Substitutions in a minibinder against a plant RNase H-like domain

The starting design was a helical minibinder of 91 residues, modelled against a reverse transcriptase RNase H-like domain-containing protein from Microthlaspi erraticum. The target sequence may represent just one domain of that protein.

Target sequence: MRRRFQTTERVSHTPPILAKPEEGETLLLYIAISSTAVSGVLVREDRGEQQPVFYVSKTLNDAETRYPTLEKLALAVVISARKLRPYFQSHSIVVFTSQPLRQILHGPNQSGRMARWAIELSEYDIEFKSRTSAKSQV

Starting design: MKKELKKTIKEFKKEYKKNFKLFAEVMEELIKEYVKEDKETAEIALTMVEALEKLFRQIYDEDDEDYKEYMKTLKILKDAVEEALKILEKQ

The two are predicted to dock like this:
Amino acid sequence: MRRRFQTTERVSHTPPILAKPEEGETLLLYIAISSTAVSGVLVREDRGEQQPVFYVSKTLNDAETRYPTLEKLALAVVISARKLRPYFQSHSIVVFTSQPLRQILHGPNQSGRMARWAIELSEYDIEFKSRTSAKSQV
Amino acid sequence: MKKELKKTIKEFKKEYKKNFKLFAEVMEELIKEYVKEDKETAEIALTMVEALEKLFRQIYDEDDEDYKEYMKTLKILKDAVEEALKILEKQ
Repeated sequence: MRRRFQTTERVSHTPPILAKPEEGETLLLYIAISSTAVSGVLVREDRGEQQPVFYVSKTLNDAETRYPTLEKLALAVVISARKLRPYFQSHSIVVFTSQPLRQILHGPNQSGRMARWAIELSEYDIEFKSRTSAKSQV
Repeated sequence: MKKELKKTIKEFKKEYKKNFKLFAEVMEELIKEYVKEDKETAEIALTMVEALEKLFRQIYDEDDEDYKEYMKTLKILKDAVEEALKILEKQ
């Protein structure tokens, strides 16, 4: 019953939250946006079980709040990469969004800011997938 | 070393508190505007909320006041996303 959990070791891992994921493992980034902010959650997957590593959030500045939705999603990836640079530098990252960012980031009609972000992200090993595709394999 | 560890833990909790307020604001707007209309968005939102539930269970004591507040908020968000998923299944 739940009374046994009063003294459990569940929270004893608070100091180890500064520990990095295993070297070289692929990490999963889930991103979401609102009209005024972005948030991302970085997880690792072990045998179909997703275990959180970190999460980030940032308020958009005035200009950013007026970007189109797809550009805000691309910006959320960029912001996550900047805030989580050590993880992006040492791990392959799979990004999940509701929109096809790969096609927008590399499309012929991309804006100047999208082009610069694509160049910035090109130093990392990033793959974009849909949540439905990943869920069907679990 | 112990002094640096205490400083790091303090800085970490402060950053997470700020980030969680923004996370909750993002999720609230996502649920209000998009989750009821798009199953993939709802599933992404659910994954993100559940990931934070797991994270906070690992890094906070159960009697921590911030932990209690975060878990209460996450429960509300999770229930809302799950209700939206039920609605989407009926369509």

All structures and effects described here are predictions from a structural model, plausible but never checked by experiment.

The binder laid two helices across the target's strands. On the first, Tyr16, Asn19, Phe20 and Leu22 followed the target from Phe54 to Lys58, while Phe12 met target Ile17 and Val26 sat against the stretch from target Ala32 to Ser39. On the second, Ile44, Thr47 and Met48 gathered around target Tyr30, and Leu52, Leu55 and Phe56 around target Tyr55. Each step below was made on, and compared with, the parent sequence, meaning the best design up to that point.

1. Changing binder Phe23 to Trp and Lys54 to Met sent computed binding sharply down. Phe23 had grazed target Ser39, Val41, Tyr55 and Ser57, while Lys54 had rested on target Pro52 and hydrogen bonded to the Gln50 backbone. The variant could not be placed reliably on the target. The larger ring may have lacked room, but its effect could not be separated from the loss of the lysine. The parent sequence was kept.

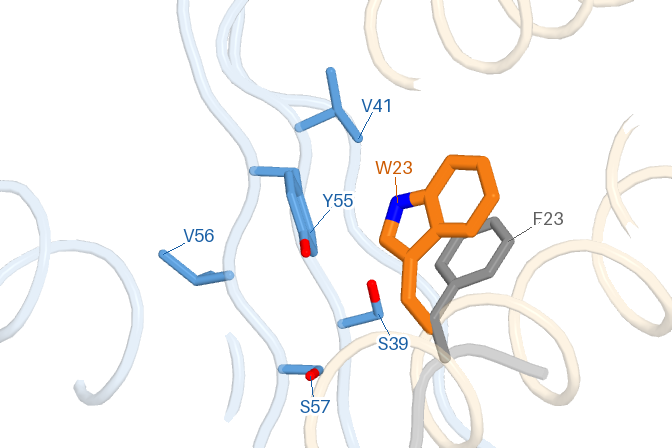
Binder Phe23 to Trp near target Ser39, Val41, Tyr55 and Ser57, with the old side chain gray, the new one orange and the target's residues blue. The close-ups each come from a single predicted structure, whose polar contacts are dashed; the text counts only contacts that most of the models share.

2. With binder Phe20 to Leu, the design was predicted to bind far worse and was set aside. The backbone of Phe20 had hydrogen bonded to target Tyr55, whereas leucine made no lasting contact, and binder Leu52 also left target Val41. Since a side-chain change removed a backbone bond, the ring probably helped indirectly, by holding the helices in position.

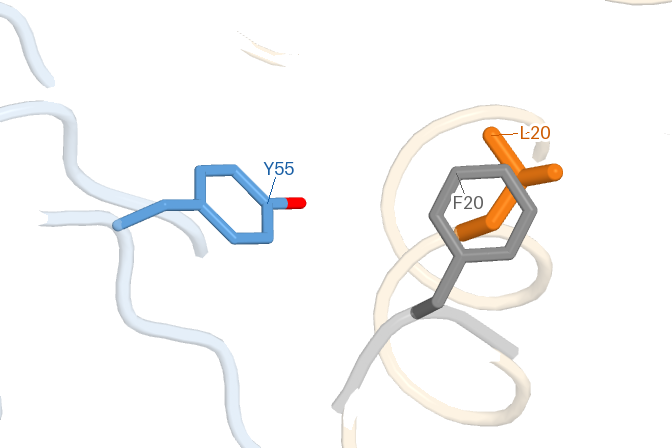
Binder Phe20 to Leu beside target Tyr55.

3. Binder Leu22 to Pro raised computed binding, and the variant became the parent sequence. Proline lay against target Ser57 and Lys58, as leucine had. Elsewhere, binder Phe23 settled onto target Tyr55 and binder Glu15 formed a salt bridge with target Lys83, although binder Lys18 also approached that positive charge. Proline often bends a helix, and a small bend may have seated its neighbours better.

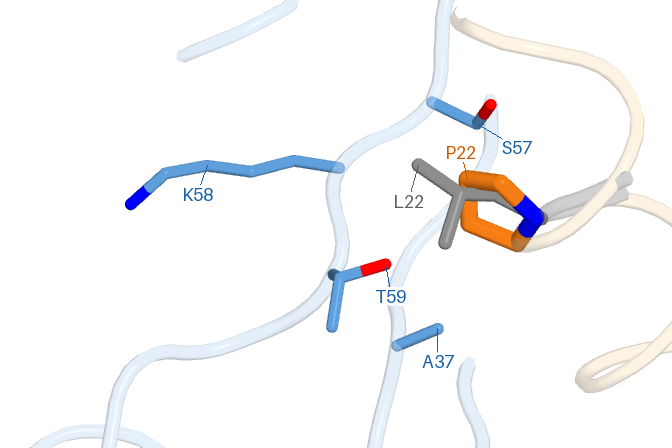
Binder Leu22 to Pro among target Ala37, Ser57, Lys58 and Thr59.

4. The binder substitutions Lys6 to Ile and Pro22 to Leu lowered computed binding and were not kept. Position 6 had no stable contact in either form. The restored leucine still met target Ser57 and Lys58, but the Glu15 salt bridge and Phe23 packing that had arrived with proline disappeared. This reversal suggested that position 22 was responsible.

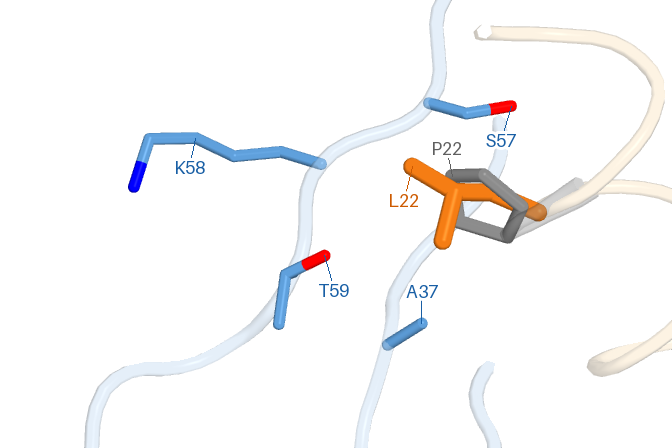
Binder Pro22 to Leu among target Ala37, Ser57, Lys58 and Thr59.

5. A variant with binder Phe12 to Arg and Leu52 to Val was predicted to bind better and became the parent sequence. Arginine gave up target Ile17, kept Leu18 and Phe54, and added a hydrogen bond to the Val53 backbone. Valine stayed on target Tyr55 but no longer reached Val41. Binder Asn19 gained bonds to the target backbone at Tyr55 and Ser57, and binder Ala51 met target Pro52, while binder Glu15 and Lys54 lost their salt bridges. The helices may have settled closer to the strands, though neither substitution could be credited alone.

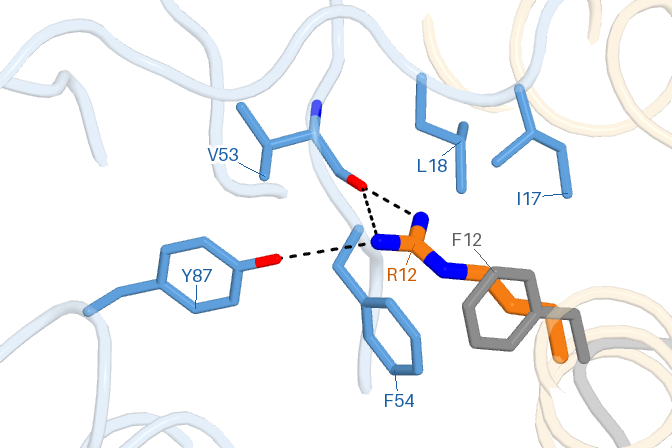
Binder Phe12 to Arg near target Ile17, Leu18, Val53 and Phe54.

6. Binder Leu5 to Phe left computed binding about the same, so leucine stayed. It had made no persistent contact, whereas the ring reached target Phe54, Leu84, Pro86 and Tyr87, and binder Lys7 also met Phe54. The contacts did not explain why this added surface brought no benefit.

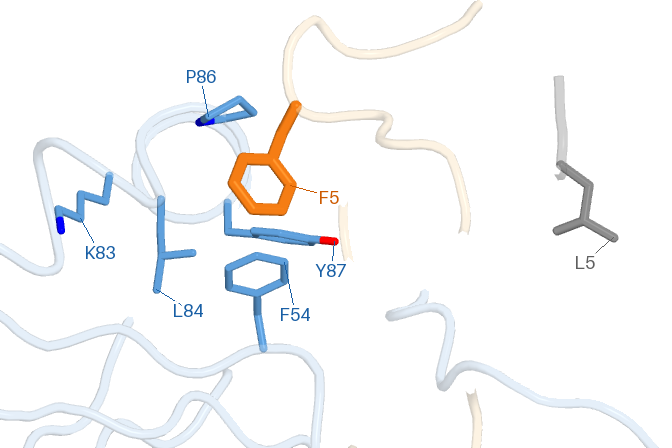
Binder Leu5 to Phe near target Phe54, Leu84, Pro86 and Tyr87, with the old binder laid onto the new pose.

7. After binder Val26 to Glu and Leu55 to Trp, computed binding fell steeply, and both were discarded. Val26 had nestled among target Ala32, Ile33, Ser34, Ala37 and Val38, and Leu55 had lain along target Pro52 to Tyr55. No dependable arrangement emerged for the variant. Burying a charge in valine's place would probably be costly, and tryptophan may also have crowded the strand.

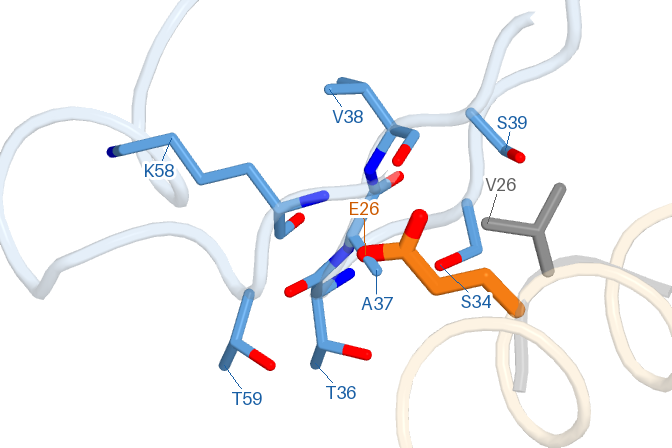
Binder Val26 to Glu near target Ser34, Ala37, Val38 and Ser39, with the variant laid onto the earlier design's pose.

8. Binder Asn19 to His made little difference to predicted binding and was not adopted. Histidine still lay along target Tyr55, Val56 and Ser57 and preserved the hydrogen bonding with Ser57. The bond to the Tyr55 backbone was lost, while binder Glu15 regained its salt bridge with target Lys83, perhaps in compensation.

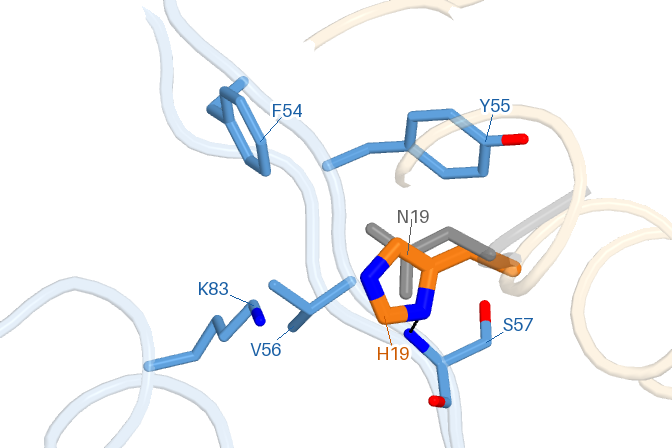
Binder Asn19 to His beside target Tyr55, Val56, Ser57 and Lys83.

9. Computed binding held roughly level with binder Leu55 to Ala and Ile59 to Val, and the parent sequence stood. Of leucine's partners along the strand, alanine retained only target Pro52. Val59 brushed target Pro16 and Leu18, where isoleucine had made no regular contact, and binder Glu40 gained a hydrogen bond to target Thr132. The bulk of Leu55 seemed dispensable, at least in this pairing.

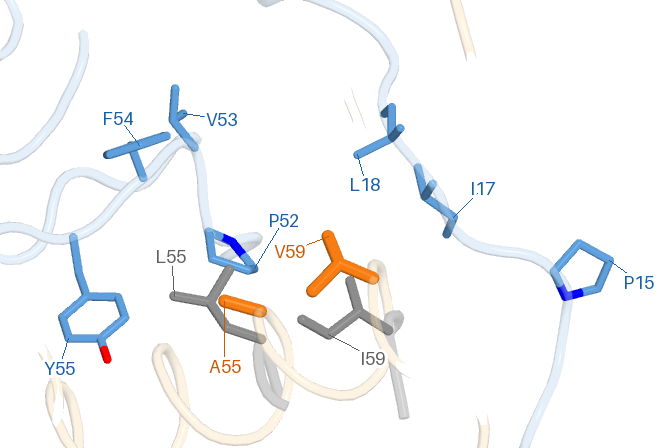
Binder Leu55 to Ala and Ile59 to Val near target Leu18, Pro52, Val53, Phe54 and Tyr55.

10. With binder Asn19 to Asp and Ile44 to Met, the design was predicted to bind about as well as before, and neither was carried forward. Aspartate remained bonded to target Ser57 and traded the Tyr55 backbone bond for a salt bridge with target Lys83. Methionine kept target Tyr30 but lost Thr97 and Ser98, and binder Glu40 released the backbone of target Arg131. Gains and losses may have cancelled.

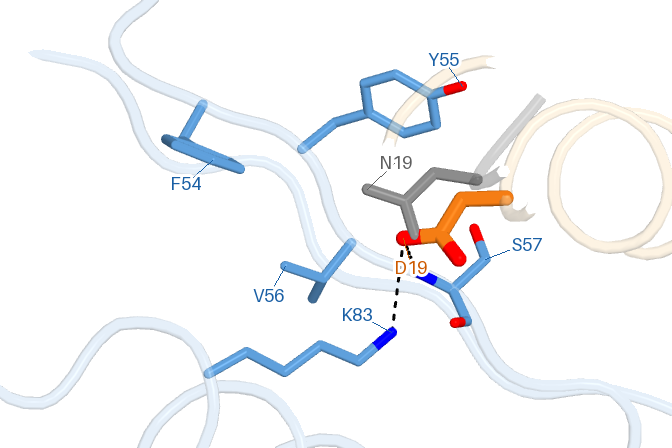
Binder Asn19 to Asp beside target Tyr55, Val56, Ser57 and Lys83.

11. Binder Leu5 to Pro left predicted binding essentially unchanged and was not kept. Proline skimmed target Pro86, which leucine had not engaged. Binder Glu4 and Lys7 reached target Pro86 and Phe54 respectively, while binder Asn19 lost its bond to the target's Ser57 backbone. So near the start of the helix, a proline was probably easy to accommodate.

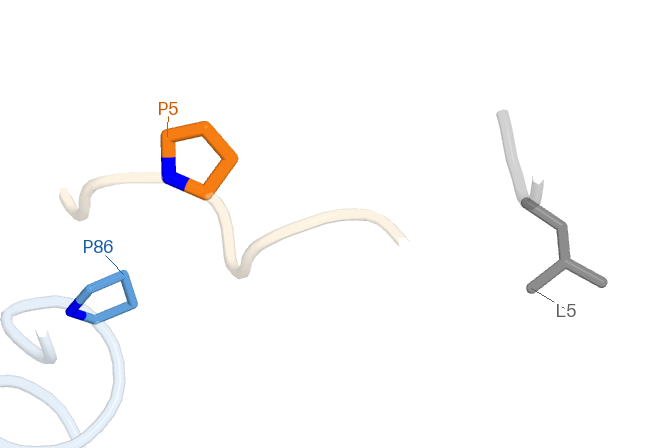
Binder Leu5 to Pro near target Pro86, with the old binder laid onto the new pose.

12. The variant carrying binder Val26 to Ala and Met48 to Ala was predicted to bind much worse and was dropped. Ala26 reached only target Ala32 and Ile33. Met48 had spanned target Tyr30 to Ala32 and Ser39 to Val41, but its replacement scarcely reached Val41. Shortening both side chains probably hollowed out the middle of the interface, with the share of each unknown.

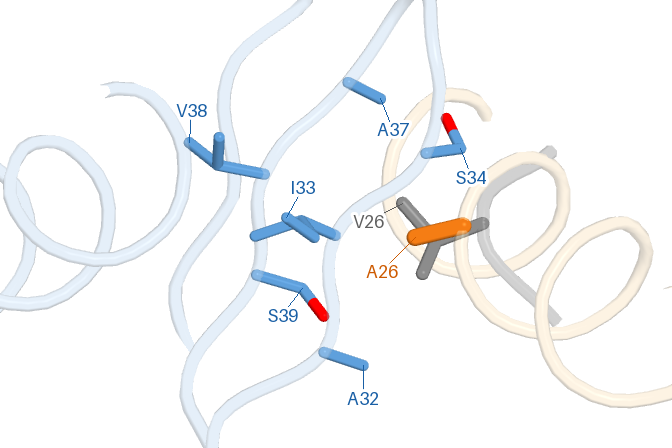
Binder Val26 to Ala among target Ala32, Ile33, Ser34, Ala37 and Val38.

13. Binder Arg12 to Gln gave similar computed binding, and arginine remained. Glutamine stayed against target Phe54 but lost Leu18 and the Val53 backbone bond. Binder Asn19 also lost its bond to the target's Ser57 backbone, while the salt bridge from binder Glu15 to target Lys83 returned. Neither arginine's charge nor its hydrogen bond therefore appeared essential.

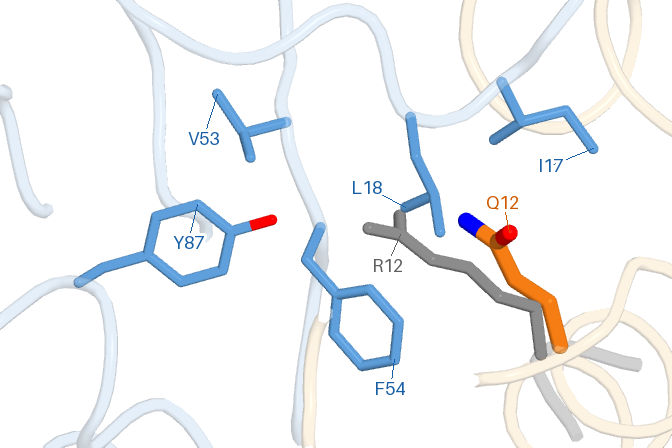
Binder Arg12 to Gln near target Leu18, Val53 and Phe54.

14. Changing binder Leu5 to Gln had no clear effect on predicted binding, leaving the parent sequence in place. Neither residue engaged the target consistently. As phenylalanine and proline had also been neutral, this position seemed to contribute little.

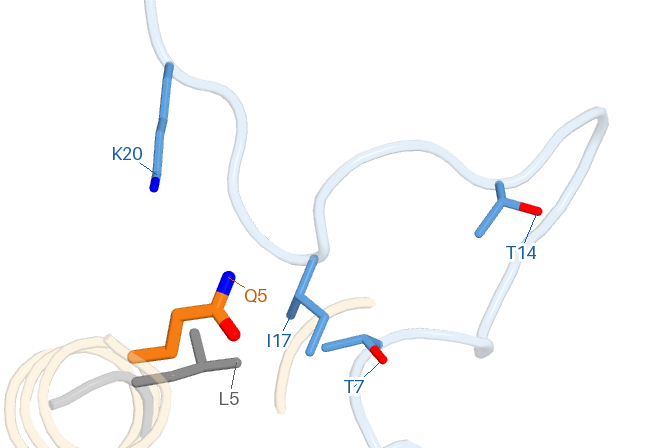
Binder Leu5 to Gln with target Thr7, Thr14, Ile17 and Lys20.

15. Computed binding went down with binder Tyr16 to Leu and Val26 to Ala, so both were rejected. Leucine preserved tyrosine's contacts with target Phe54 and Tyr55, but alanine held only target Ile33. Binder Arg12 also lost its hold on target Val53 and Phe54. The thinner packing at position 26 echoed step 12, although losing the aromatic ring could have contributed.

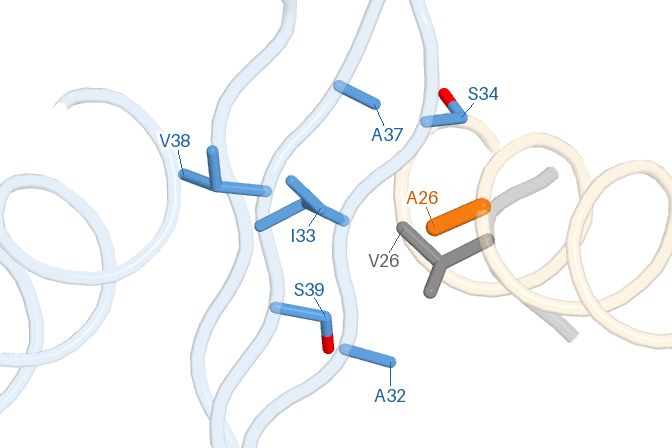
Binder Val26 to Ala beside target Ala32, Ile33, Ser34, Ala37 and Val38.

16. Binder Lys54 to Asp was about neutral for predicted binding and was not retained. Aspartate stayed on target Pro52 but lost the bond to the Gln50 backbone. Binder Thr47 and Ala51 picked up target Phe5, while binder Glu62 came near the similarly charged target Glu9. Tolerance of this charge reversal made Phe23 to Trp the likelier cause of the drop in step 1.

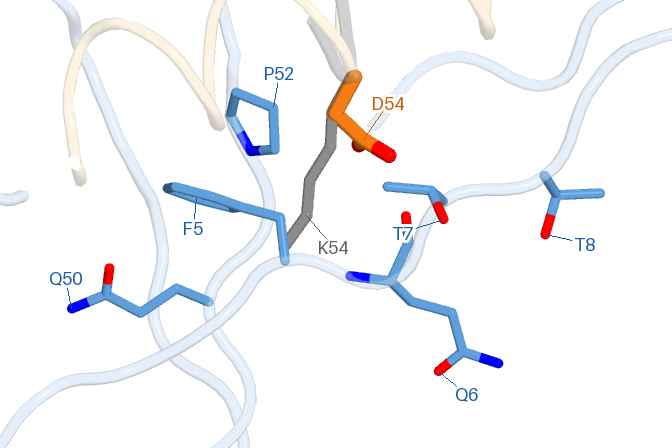
Binder Lys54 to Asp near target Phe5, Gln50 and Pro52.

17. With binder Arg12 to Asp and Glu15 to Phe, the design was predicted to bind worse, and the parent sequence stayed. Aspartate made only glancing contact with target Leu18 and Phe54 and lacked the Val53 bond. Phe15 kept target Phe54 and added Val56, but binder Asn19, Val26 and Met48 each lost some contact. Aspartate may have been too short to pack as arginine and glutamine had, and phenylalanine removed any chance of a salt bridge from position 15 to target Lys83.

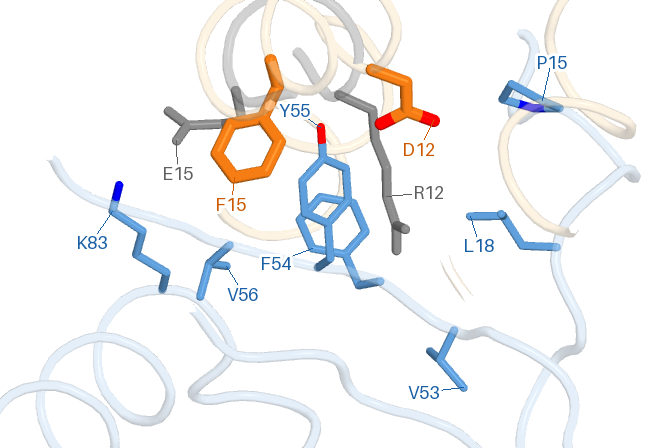
Binder Arg12 to Asp and Glu15 to Phe near target Leu18, Val53, Phe54, Val56 and Lys83.

18. Binder Tyr16 to Trp and Asp61 to Asn brought computed binding down and were not kept. Tryptophan still leaned on target Tyr55 but lost Phe54 and the hydrogen bond from its own backbone to Tyr55. Binder Arg12 and Asn19 also lost bonds to the backbone of that strand. Position 61, in a loop, had no sustained target contact in either form, so the larger ring was the more likely cause.

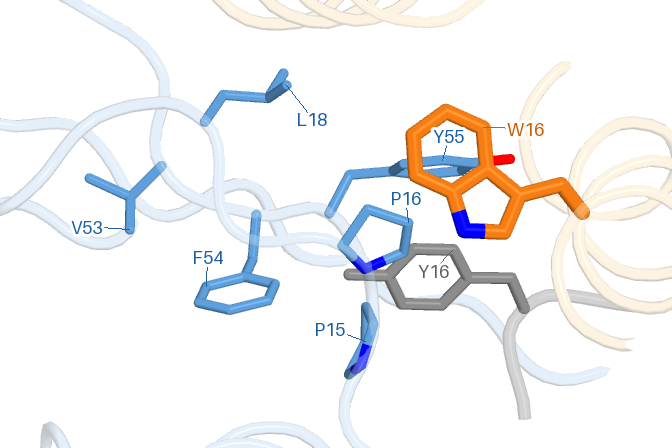
Binder Tyr16 to Trp near target Leu18, Val53, Phe54 and Tyr55.

The best design was the one from step 5, carrying Phe12 to Arg, Leu22 to Pro and Leu52 to Val. It was predicted to bind far better than the starting design, and its interface was modelled with confidence.

Final design: MKKELKKTIKERKKEYKKNFKPFAEVMEELIKEYVKEDKETAEIALTMVEAVEKLFRQIYDEDDEDYKEYMKTLKILKDAVEEALKILEKQ

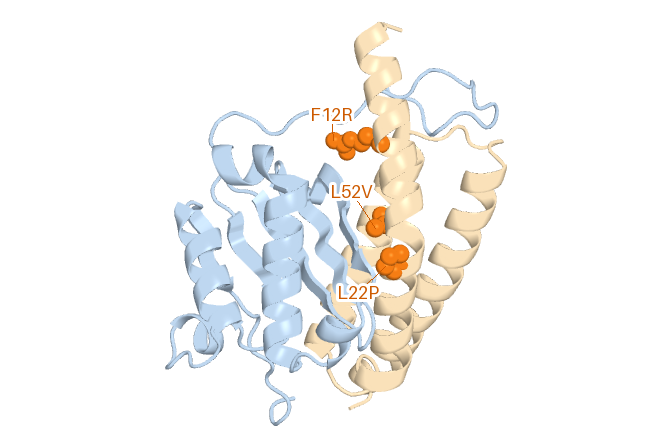
The final complex, with the target pale blue, the binder pale orange and the substituted side chains Arg12, Pro22 and Val52 as orange spheres.

Against this target, the predictions favored a close fit along the strand from Pro52 to Thr59, especially around Tyr55. On the binder, that meant Tyr16, Phe20 and Phe23, supported by Val52 and Phe56, with proline at 22 as the only substitution that helped when made alone. Position 19 suited a polar side chain able to bond to the strand's backbone, and position 12 a long one, such as arginine or glutamine, that reached target Phe54. Over the target surface from Tyr30 to Val41, the predictions favored hydrophobic side chains large enough to fill the space, notably binder Val26 and Met48. Binder positions 5 and 54 were more forgiving, and extra contacts at 5 earned nothing.

The clearest thing to avoid was leucine at binder position 20. On the less direct evidence of paired substitutions, the predictions also disfavored tryptophan at 16, 23 or 55, alanine at 26 or 48, glutamate at 26, and aspartate at 12 together with phenylalanine at 15.